# Designing a minibinder against a DUF2258 protein

The target is a DUF2258 domain-containing protein from unclassified Candidatus Bathyarchaeota.

Target sequence: MEVLFGGGYTPTEKVELRTGVIPAALYANKLRKVALAIFRDKVPRDIVLRDVAKLNQMLYRRLVEELKLSKGDFIRITVKAAYDEDKGEIVFDEPNIERLVFESDVKKMYESRVKELEEKLRKLEEERDSYRRELETLKERVREARRKIEEILNFQLSS

Starting binder: MDFELLFDETFEIGGDLIEAYPFAIGDNYYIYIEIRFPDGSSEEYLITIDAETKEIKAIYRIVNNILRRIR

This is the structural model for those sequences.
């Protein structure tokens, strides 16, 4: 009797499903197409469709309910997947979801922040100048009071 | 940067078109493009086309998930 153990299962090597840049509204259609292409001739079509539907249901919660993305937002989704032949199912790792931004929008946000800060600086400078004028007025009143006191003292001494 | 020069140089040095994915939103068609180079690096673009006139409205290069208009 030959005692030869194949030391446990090695899962099917993980493949990466990538949407590229798409509008959020098209995520499910794109993932379905990508999965069918990557698993072609490796996983039965009905299994691919079944398990991608489960992934897309979970992603709907992420995109809409948790991240609250609009359908027209541009996004990128990547997720690693492997076919588990023993269970007859595709296993997905945690998906990575990224939102794209336009450089013009970033520039507008920075320009708006700079303008806001400039306005705050201007207002603080006005307030500082106002306090400075008040202080100078107070200093002048103190000088006047001191001068009057000195005049009174000098008059008393000369007399 | 000259858009035509960028694409010409890309294909001349062996860049491969990995994906060209068209889609439509509102009044625009879009084409997402990914090009892979022999060194393993890649470049990504998004082309915006007016759906009515069929003219290119803008071309964006995508770097670090930022869409930078190059045309």
């Amino acid at each position: 009797m030959e005692v030869l153990f194949g030391g446990g299962y090695t899962p099917t090597e993980k493949v990466e499903l990538r949407t590229g840049v798409i509008p959020a509204a098209l995520y499910a259609n794109k993932l379905r197409k990508v999965a069918l292409a990557i698993f072609r001739d490796k996983v039965p079509r009905d299994i691919v469709l079944r398990d991608v539907a489960k992934l897309n249901q979970m992603l709907y919660r992420r995109l809409v309910e948790e991240l609250k993305l609009s359908k027209g937002d541009f996004i990128r989704i990547t997720v690693k997947a492997a076919y588990d032949e023993d269970k007859g199912e595709i296993v997905f790792d945690e998906p990575n979801i990224e939102r794209l931004v336009f450089e013009s929008d970033v520039k507008k946000m920075y320009e708006s922040r700079v303008k806001e800060l400039e306005e705050k600086l201007r207002k603080l400078e006005e307030e500082r100048d106002s306090y400075r004028r008040e202080l100078e007025t107070l200093k002048e009143r103190v000088r006047e009071a001191r001068r009057k006191i000195e005049e009174i003292l000098n008059f008393q001494l000369s007399s | 940067m000259d858009f035509e020069l960028l694409f010409d140089e890309t294909f001349e040095i062996g860049g491969d078109l990995i994906e060209a994915y068209p889609f439509a939103i509102g009044d625009n068609y879009y084409i997402y493009i990914e090009i892979r180079f022999p060194d393993g690096s890649s470049e990504e673009y998004l082309i915006t086309i007016d759906a009515e006139t069929k003219e290119i409205k803008a071309i964006y290069r995508i770097v670090n998930n930022i869409l930078r208009r190059i045309r």

All structures and effects described here come from comparing computed predictions, not from measurements.

## The binder's sheet and edge strand

Step 1 makes L46F and I66V. The binder's Leu46 rests on target Phe74, and its Ile66 on target Glu103. Predicted binding drops, so the parent sequence is kept. Both new residues hold those contacts, with Phe46 adding target Val21 and Val66 adding target Val101, so the contacts do not explain the loss.

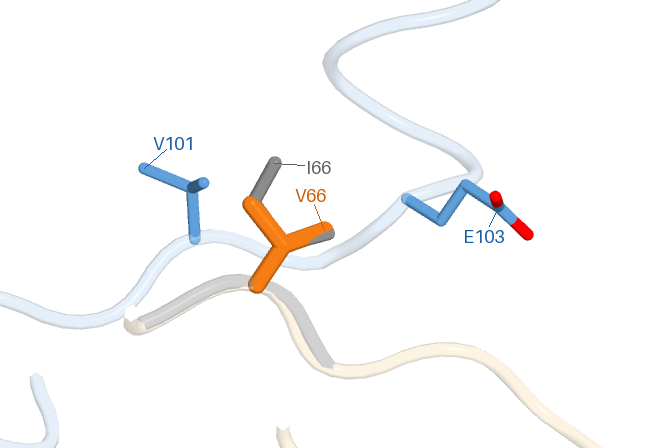
I66V beside target Val101 and Glu103, with the old side chain gray, the new one orange and target residues blue. Only one of the repeated predictions is pictured each time, with dashes for its possible hydrogen bonds; only those that persist from model to model count as bonds in the text.

Step 2 pairs I25L with L46I. Both original residues touch target Phe74, and Ile25 also meets target Pro23. This binder is expected to bind about as avidly as the parent sequence, which stays. Leu25 shifts to target Gly72, while Ile46 keeps Phe74 and adds target Val21. These aliphatic swaps seem tolerated together.

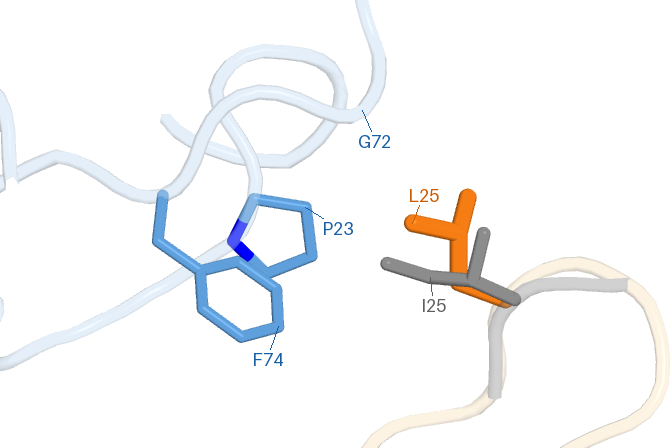
I25L with target Pro23, Gly72 and Phe74.

Step 3 combines Y32L, Y60M and L67R. Tyr32 covers target Gly20 and Val21, and Tyr60 meets target Phe102. Leu67 lies against target Leu100, Val101 and Phe102, making backbone hydrogen bonds with Val101 and Glu103. The trio probably impairs binding severely and is discarded. No reliable bound arrangement emerges. A charge in a hydrophobic patch is a plausible cause, as is losing two aromatic rings.

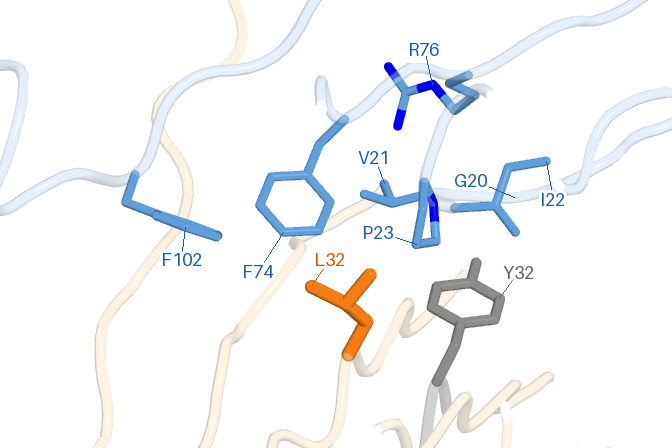
Y32L with nearby target residues, including Gly20, Val21 and Phe74.

Step 4 makes D2K, in a loop without stable target contact, and L67I, on the strand paired with target Val101 and Glu103. As modeled, the pair appears to enhance binding, and it becomes the parent sequence. Ile67 preserves leucine's contacts and also reaches target Phe74, while Lys2 stays unengaged. Elsewhere, binder Phe3 gains target Pro23, Ala25 and Leu26, although binder Glu19 loses its salt bridge to target Lys30. Beta-branched isoleucine suits strands and may account for the gain, but its effect is not isolated.

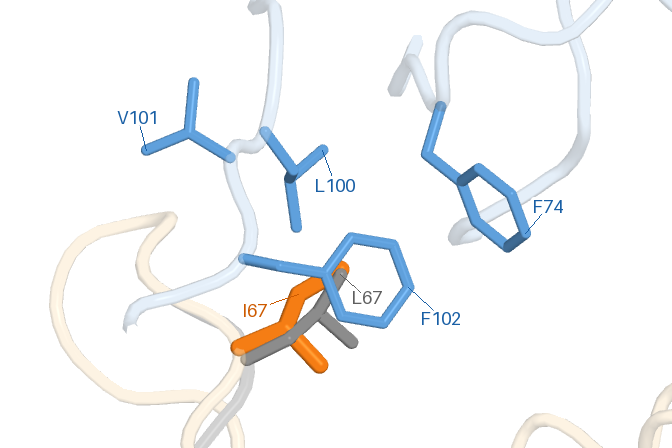
L67I with target Phe74, Leu100, Val101 and Phe102.

## The N-terminal segment and the target helix

Step 5 introduces L5V, L6V and R36I. Leu5 sits on the target helix at Leu26, Asn29 and Lys30, Leu6 makes a backbone hydrogen bond to target Lys33, and Arg36 lies near the like-charged target Arg18. The predicted effect is a large reduction in binding, and the variant is dropped. None of the new residues holds a stable contact, and binder Phe3 loses its recent gains. Lost helix packing may outweigh any relief of charge repulsion.

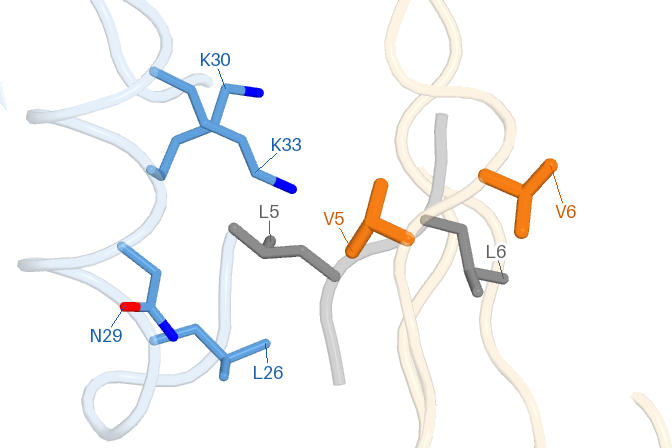
L5V and L6V with target Leu26, Asn29, Lys30 and Lys33.

Step 6 applies L5F to the same helix-facing leucine, and D8E to a loop aspartate salt-bridged to target Lys30. Given these mutations, the binder is predicted to bind far worse, so neither is kept. Glu8 retains the bridge, but Phe5 leaves target Leu26 and Asn29 and lies on Lys30 and Lys33. The ring may fit poorly where leucine sat.

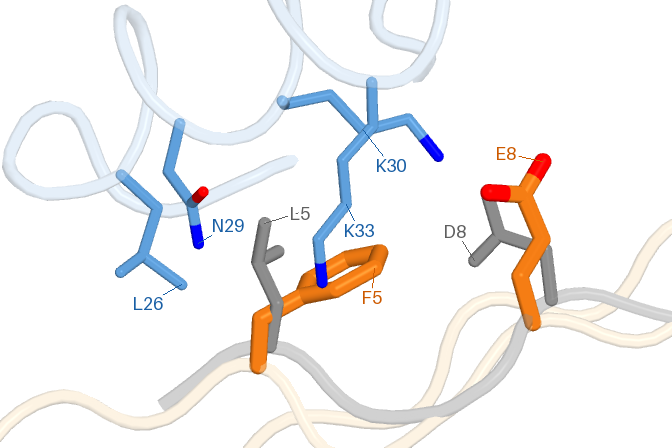
L5F and D8E with target Leu26, Asn29, Lys30 and Lys33.

Step 7 combines L5F, L46I and R68K, whose original residues touch the target's helix, Phe74 and Glu103, respectively. Computed binding falls sharply, and the parent sequence stands. Ile46 and Lys68 keep their partners, whereas Phe5 only grazes target Lys30, making position 5 the likeliest cause.

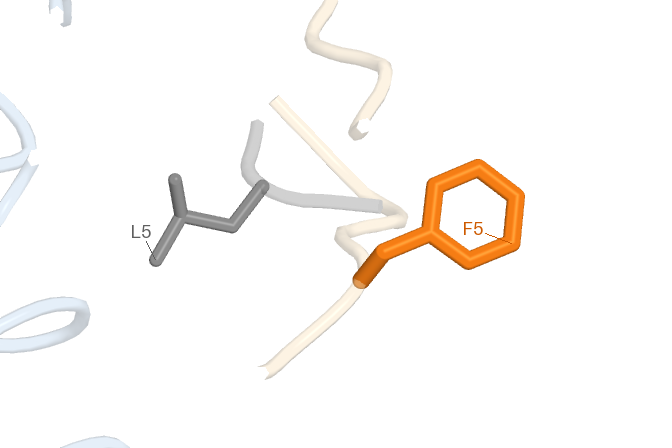
L5F, with the old binder laid onto the new pose and no target residue near enough to draw.

Step 8 makes F3Y, D8V and Y21T. Phe3 contacts target Pro23, Ala25, Leu26, Lys71 and Gly72. Asp8 pairs with target Lys30, and Tyr21 touches target Thr19 and Gly20. This binder is expected to bind more avidly than the parent sequence and replaces it. Tyr3 keeps the ring's packing and adds a hydrogen bond to the Gly72 backbone. Val8 lies against target Lys30 and Lys33, Thr21 hydrogen-bonds to Lys30, and binder Glu19 regains its bridge to that lysine. Lysine offers both a hydrocarbon stem and a charged tip, and the new arrangement plausibly serves both, though no single mutation can be credited.

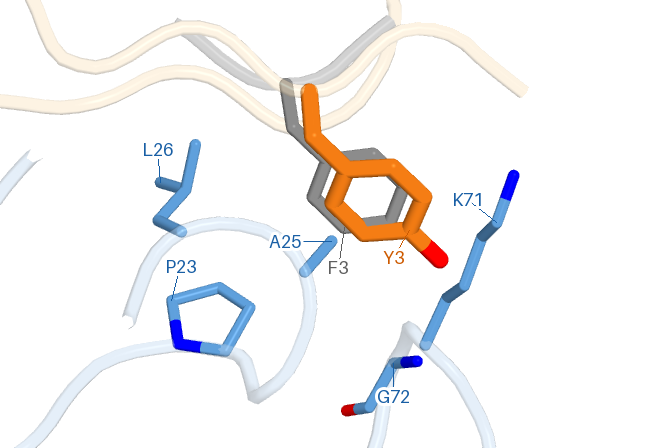
F3Y with target Pro23, Ala25, Leu26, Lys71 and Gly72.

Step 9 introduces M1D, A20T and K54G at positions lacking persistent target contacts. They probably make no difference to modeled binding and are not carried forward. The new residues are equally unengaged, which likely explains the result.

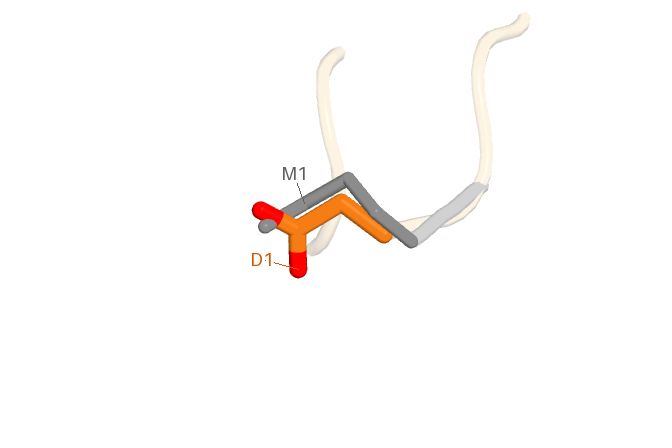
M1D, with no target residue near enough to draw.

## The helix face and the strand pairing together

Step 10 makes L5F, T21Y and I67F. Leu5 now spans target Leu26, Asn29, Lys30 and Lys33, Thr21 bonds to Lys30, and Ile67 sits among target Phe74, Leu100, Val101 and Phe102. In the model, this combination appears to impair binding greatly, and it is set aside. Phe5 loses Lys33, Tyr21 lacks the hydrogen bond, and Phe67 adds target Val21. Binder Tyr3 also loses its bond to target Gly72, suggesting that the larger rings shift the fit.

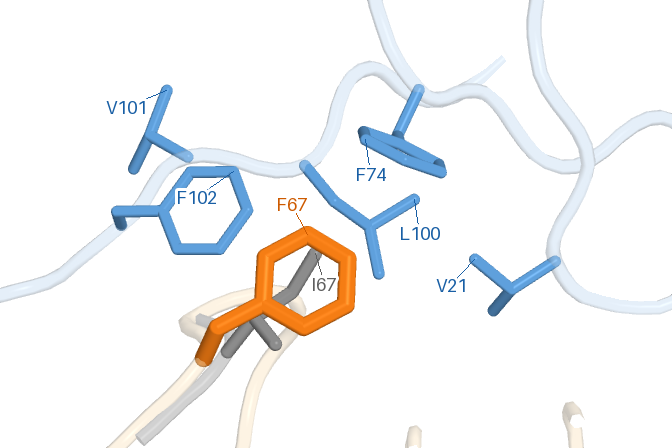
I67F with target Val21, Phe74, Leu100, Val101 and Phe102.

Step 11 pairs L5F with V8T, changing two residues that both lean on target Lys30 and Lys33. Relative to the parent sequence, which is retained, the variant reduces predicted binding. Phe5 only brushes target Leu26, and Thr8 trades packing for a hydrogen bond to Lys30. That bond apparently cannot make up for the lost nonpolar contact.

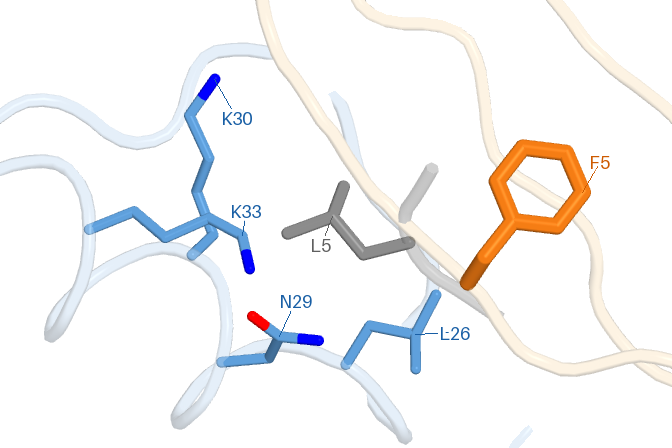
L5F with target Leu26, Asn29, Lys30 and Lys33.

Step 12 changes the same two helix contacts with L5V and V8M. With these, the binder is expected to bind worse, and neither is adopted. Val5 loses target Lys30, while Met8 keeps it but exchanges target Lys33 for Val34. Binder Ile25 also leaves target Phe74. Valine may be too short for position 5, or methionine too long for position 8.

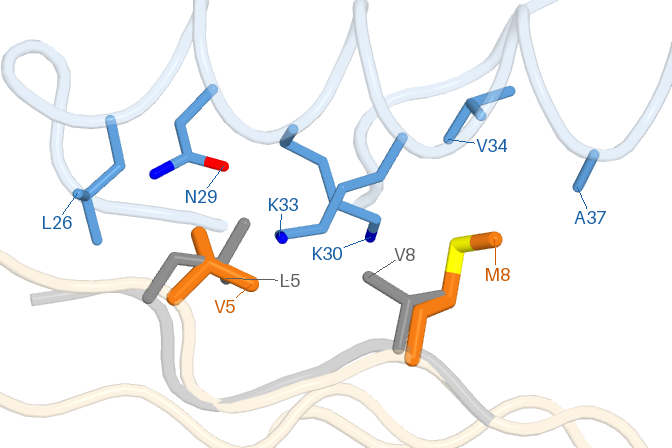
L5V and V8M with target Leu26, Asn29, Lys30, Lys33, Val34 and Ala37.

## Polar contacts, the hydrophobic patch and the periphery

Step 13 combines T21W, E34Q and N65D. Thr21 bonds to target Lys30, and Glu34 forms a salt bridge with target Arg18. Asn65 hydrogen-bonds to target Arg76 and the Val101 backbone, and touches target Glu98 and Leu100. Predicted binding drops steeply, so the parent sequence stays. Trp21 touches Lys30 without a hydrogen bond, Gln34 scarcely reaches Arg18, and Asp65 keeps only its backbone bond. Lost polar pairing is a likely cause, perhaps compounded by repulsion between Asp65 and target Glu98.

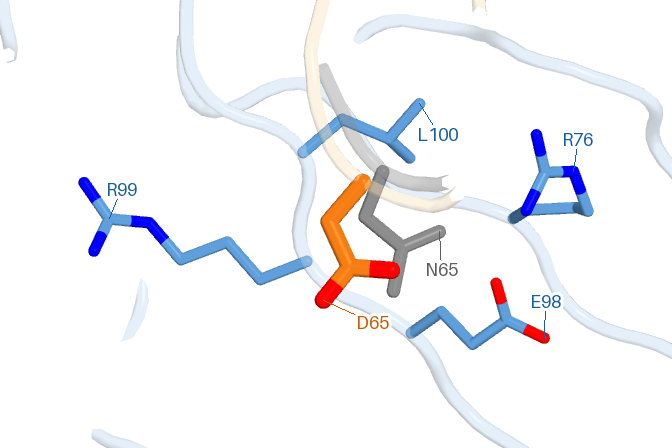
N65D with target Arg76, Glu98, Arg99 and Leu100.

Step 14 makes L5F, E34A and I67F, at residues contacting the target's helix, Arg18 and the patch around Phe74, respectively. This binder is predicted to bind far less avidly than the parent sequence and is discarded. Phe5 loses target Asn29, and Ala34 cannot form the salt bridge. Phe67 keeps its backbone bonds but trades packing on target Val101 for Val21. Both the missing charge and the added bulk may contribute.

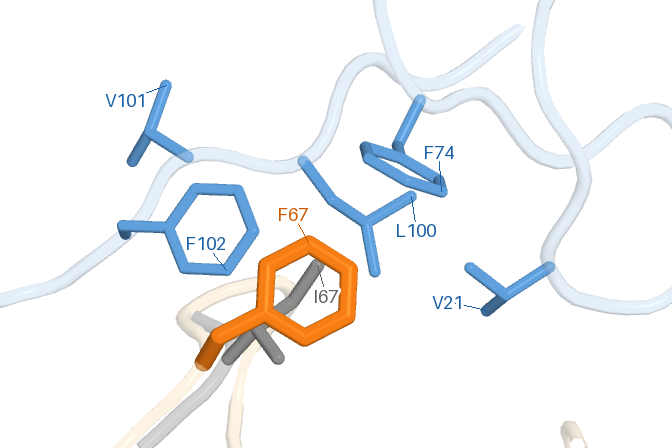
I67F among target Val21, Phe74, Leu100, Val101 and Phe102.

Step 15 introduces L5Q and I67R, where Leu5 meets the helix around target Leu26 and Ile67 meets the patch around target Phe74. The pair probably impairs binding severely in the model and is not kept. The binder cannot be placed with confidence, so new contacts are unknown. Polar side chains plausibly suit these largely nonpolar sites poorly, consistent with step 3.

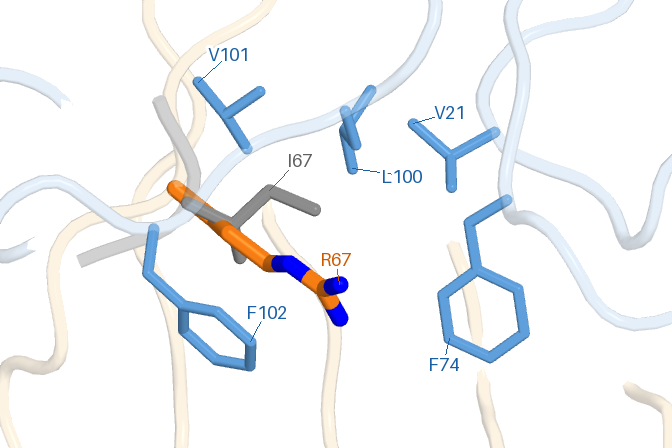
I67R with target Val21, Phe74, Leu100, Val101 and Phe102.

Step 16 makes T10S in a strand and A51K in a loop, neither position in stable contact with the target. As modeled, they appear to leave binding unaffected, and the parent sequence is unchanged. Ser10 and Lys51 also form no lasting contacts, which presumably explains the tolerance.

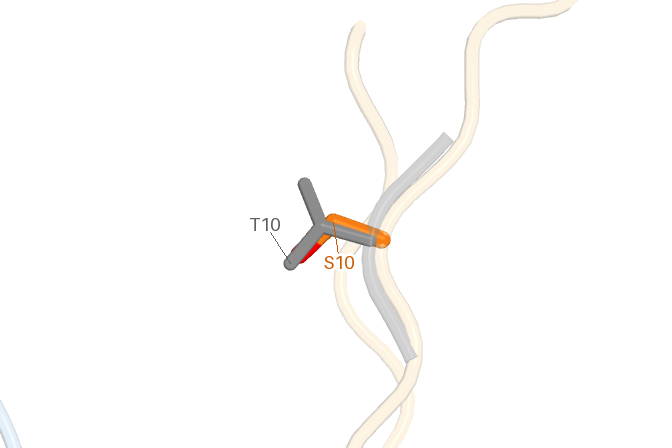
T10S, with no target residue near enough to draw.

## The whole interface

The best design comes from step 8 and carries D2K, F3Y, D8V, Y21T and L67I. It is predicted to bind far better than the starting binder, with a confidently modeled interface.

Final binder: MKYELLFVETFEIGGDLIEATPFAIGDNYYIYIEIRFPDGSSEEYLITIDAETKEIKAIYRIVNNIIRRIR

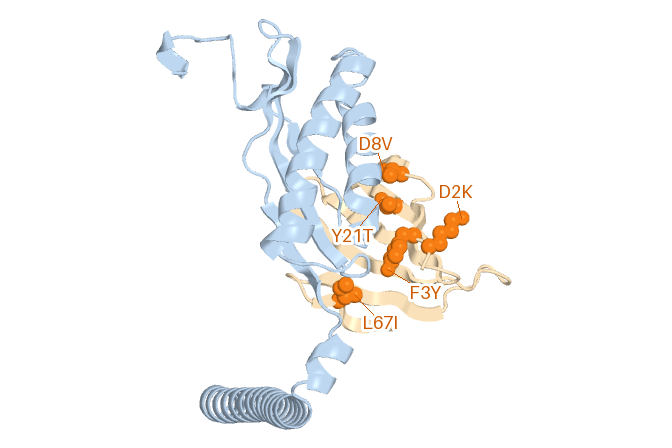
The final complex, with the target pale blue, the binder pale orange and side chains that differ from the start as orange spheres.

Because mutations came in groups, preferences at single positions are inferences. Along the target helix, the predictions favor leucine at binder position 5 and valine at 8, with binder Thr21 and Glu19 as polar partners for target Lys30. Tyrosine at 3 supplies both ring packing and a hydrogen bond to target Gly72.

Across the target's hydrophobic surface, from Val21 and Pro23 to Phe74 and Phe102, the favored binder retains aromatic Phe23, Tyr32 and Tyr60 and aliphatic side chains at 25, 46 and 62. It places isoleucine at 67, on the strand paired with the target's. Binder Glu34 answers target Arg18, while binder Glu44 and Asn65 engage target Arg76.

The predictions argue against phenylalanine, valine or glutamine at 5, phenylalanine or arginine at 67, large rings at 21, and combinations that remove the charge at 34 or add one at 65. Changes confined to positions away from the interface are expected to do little.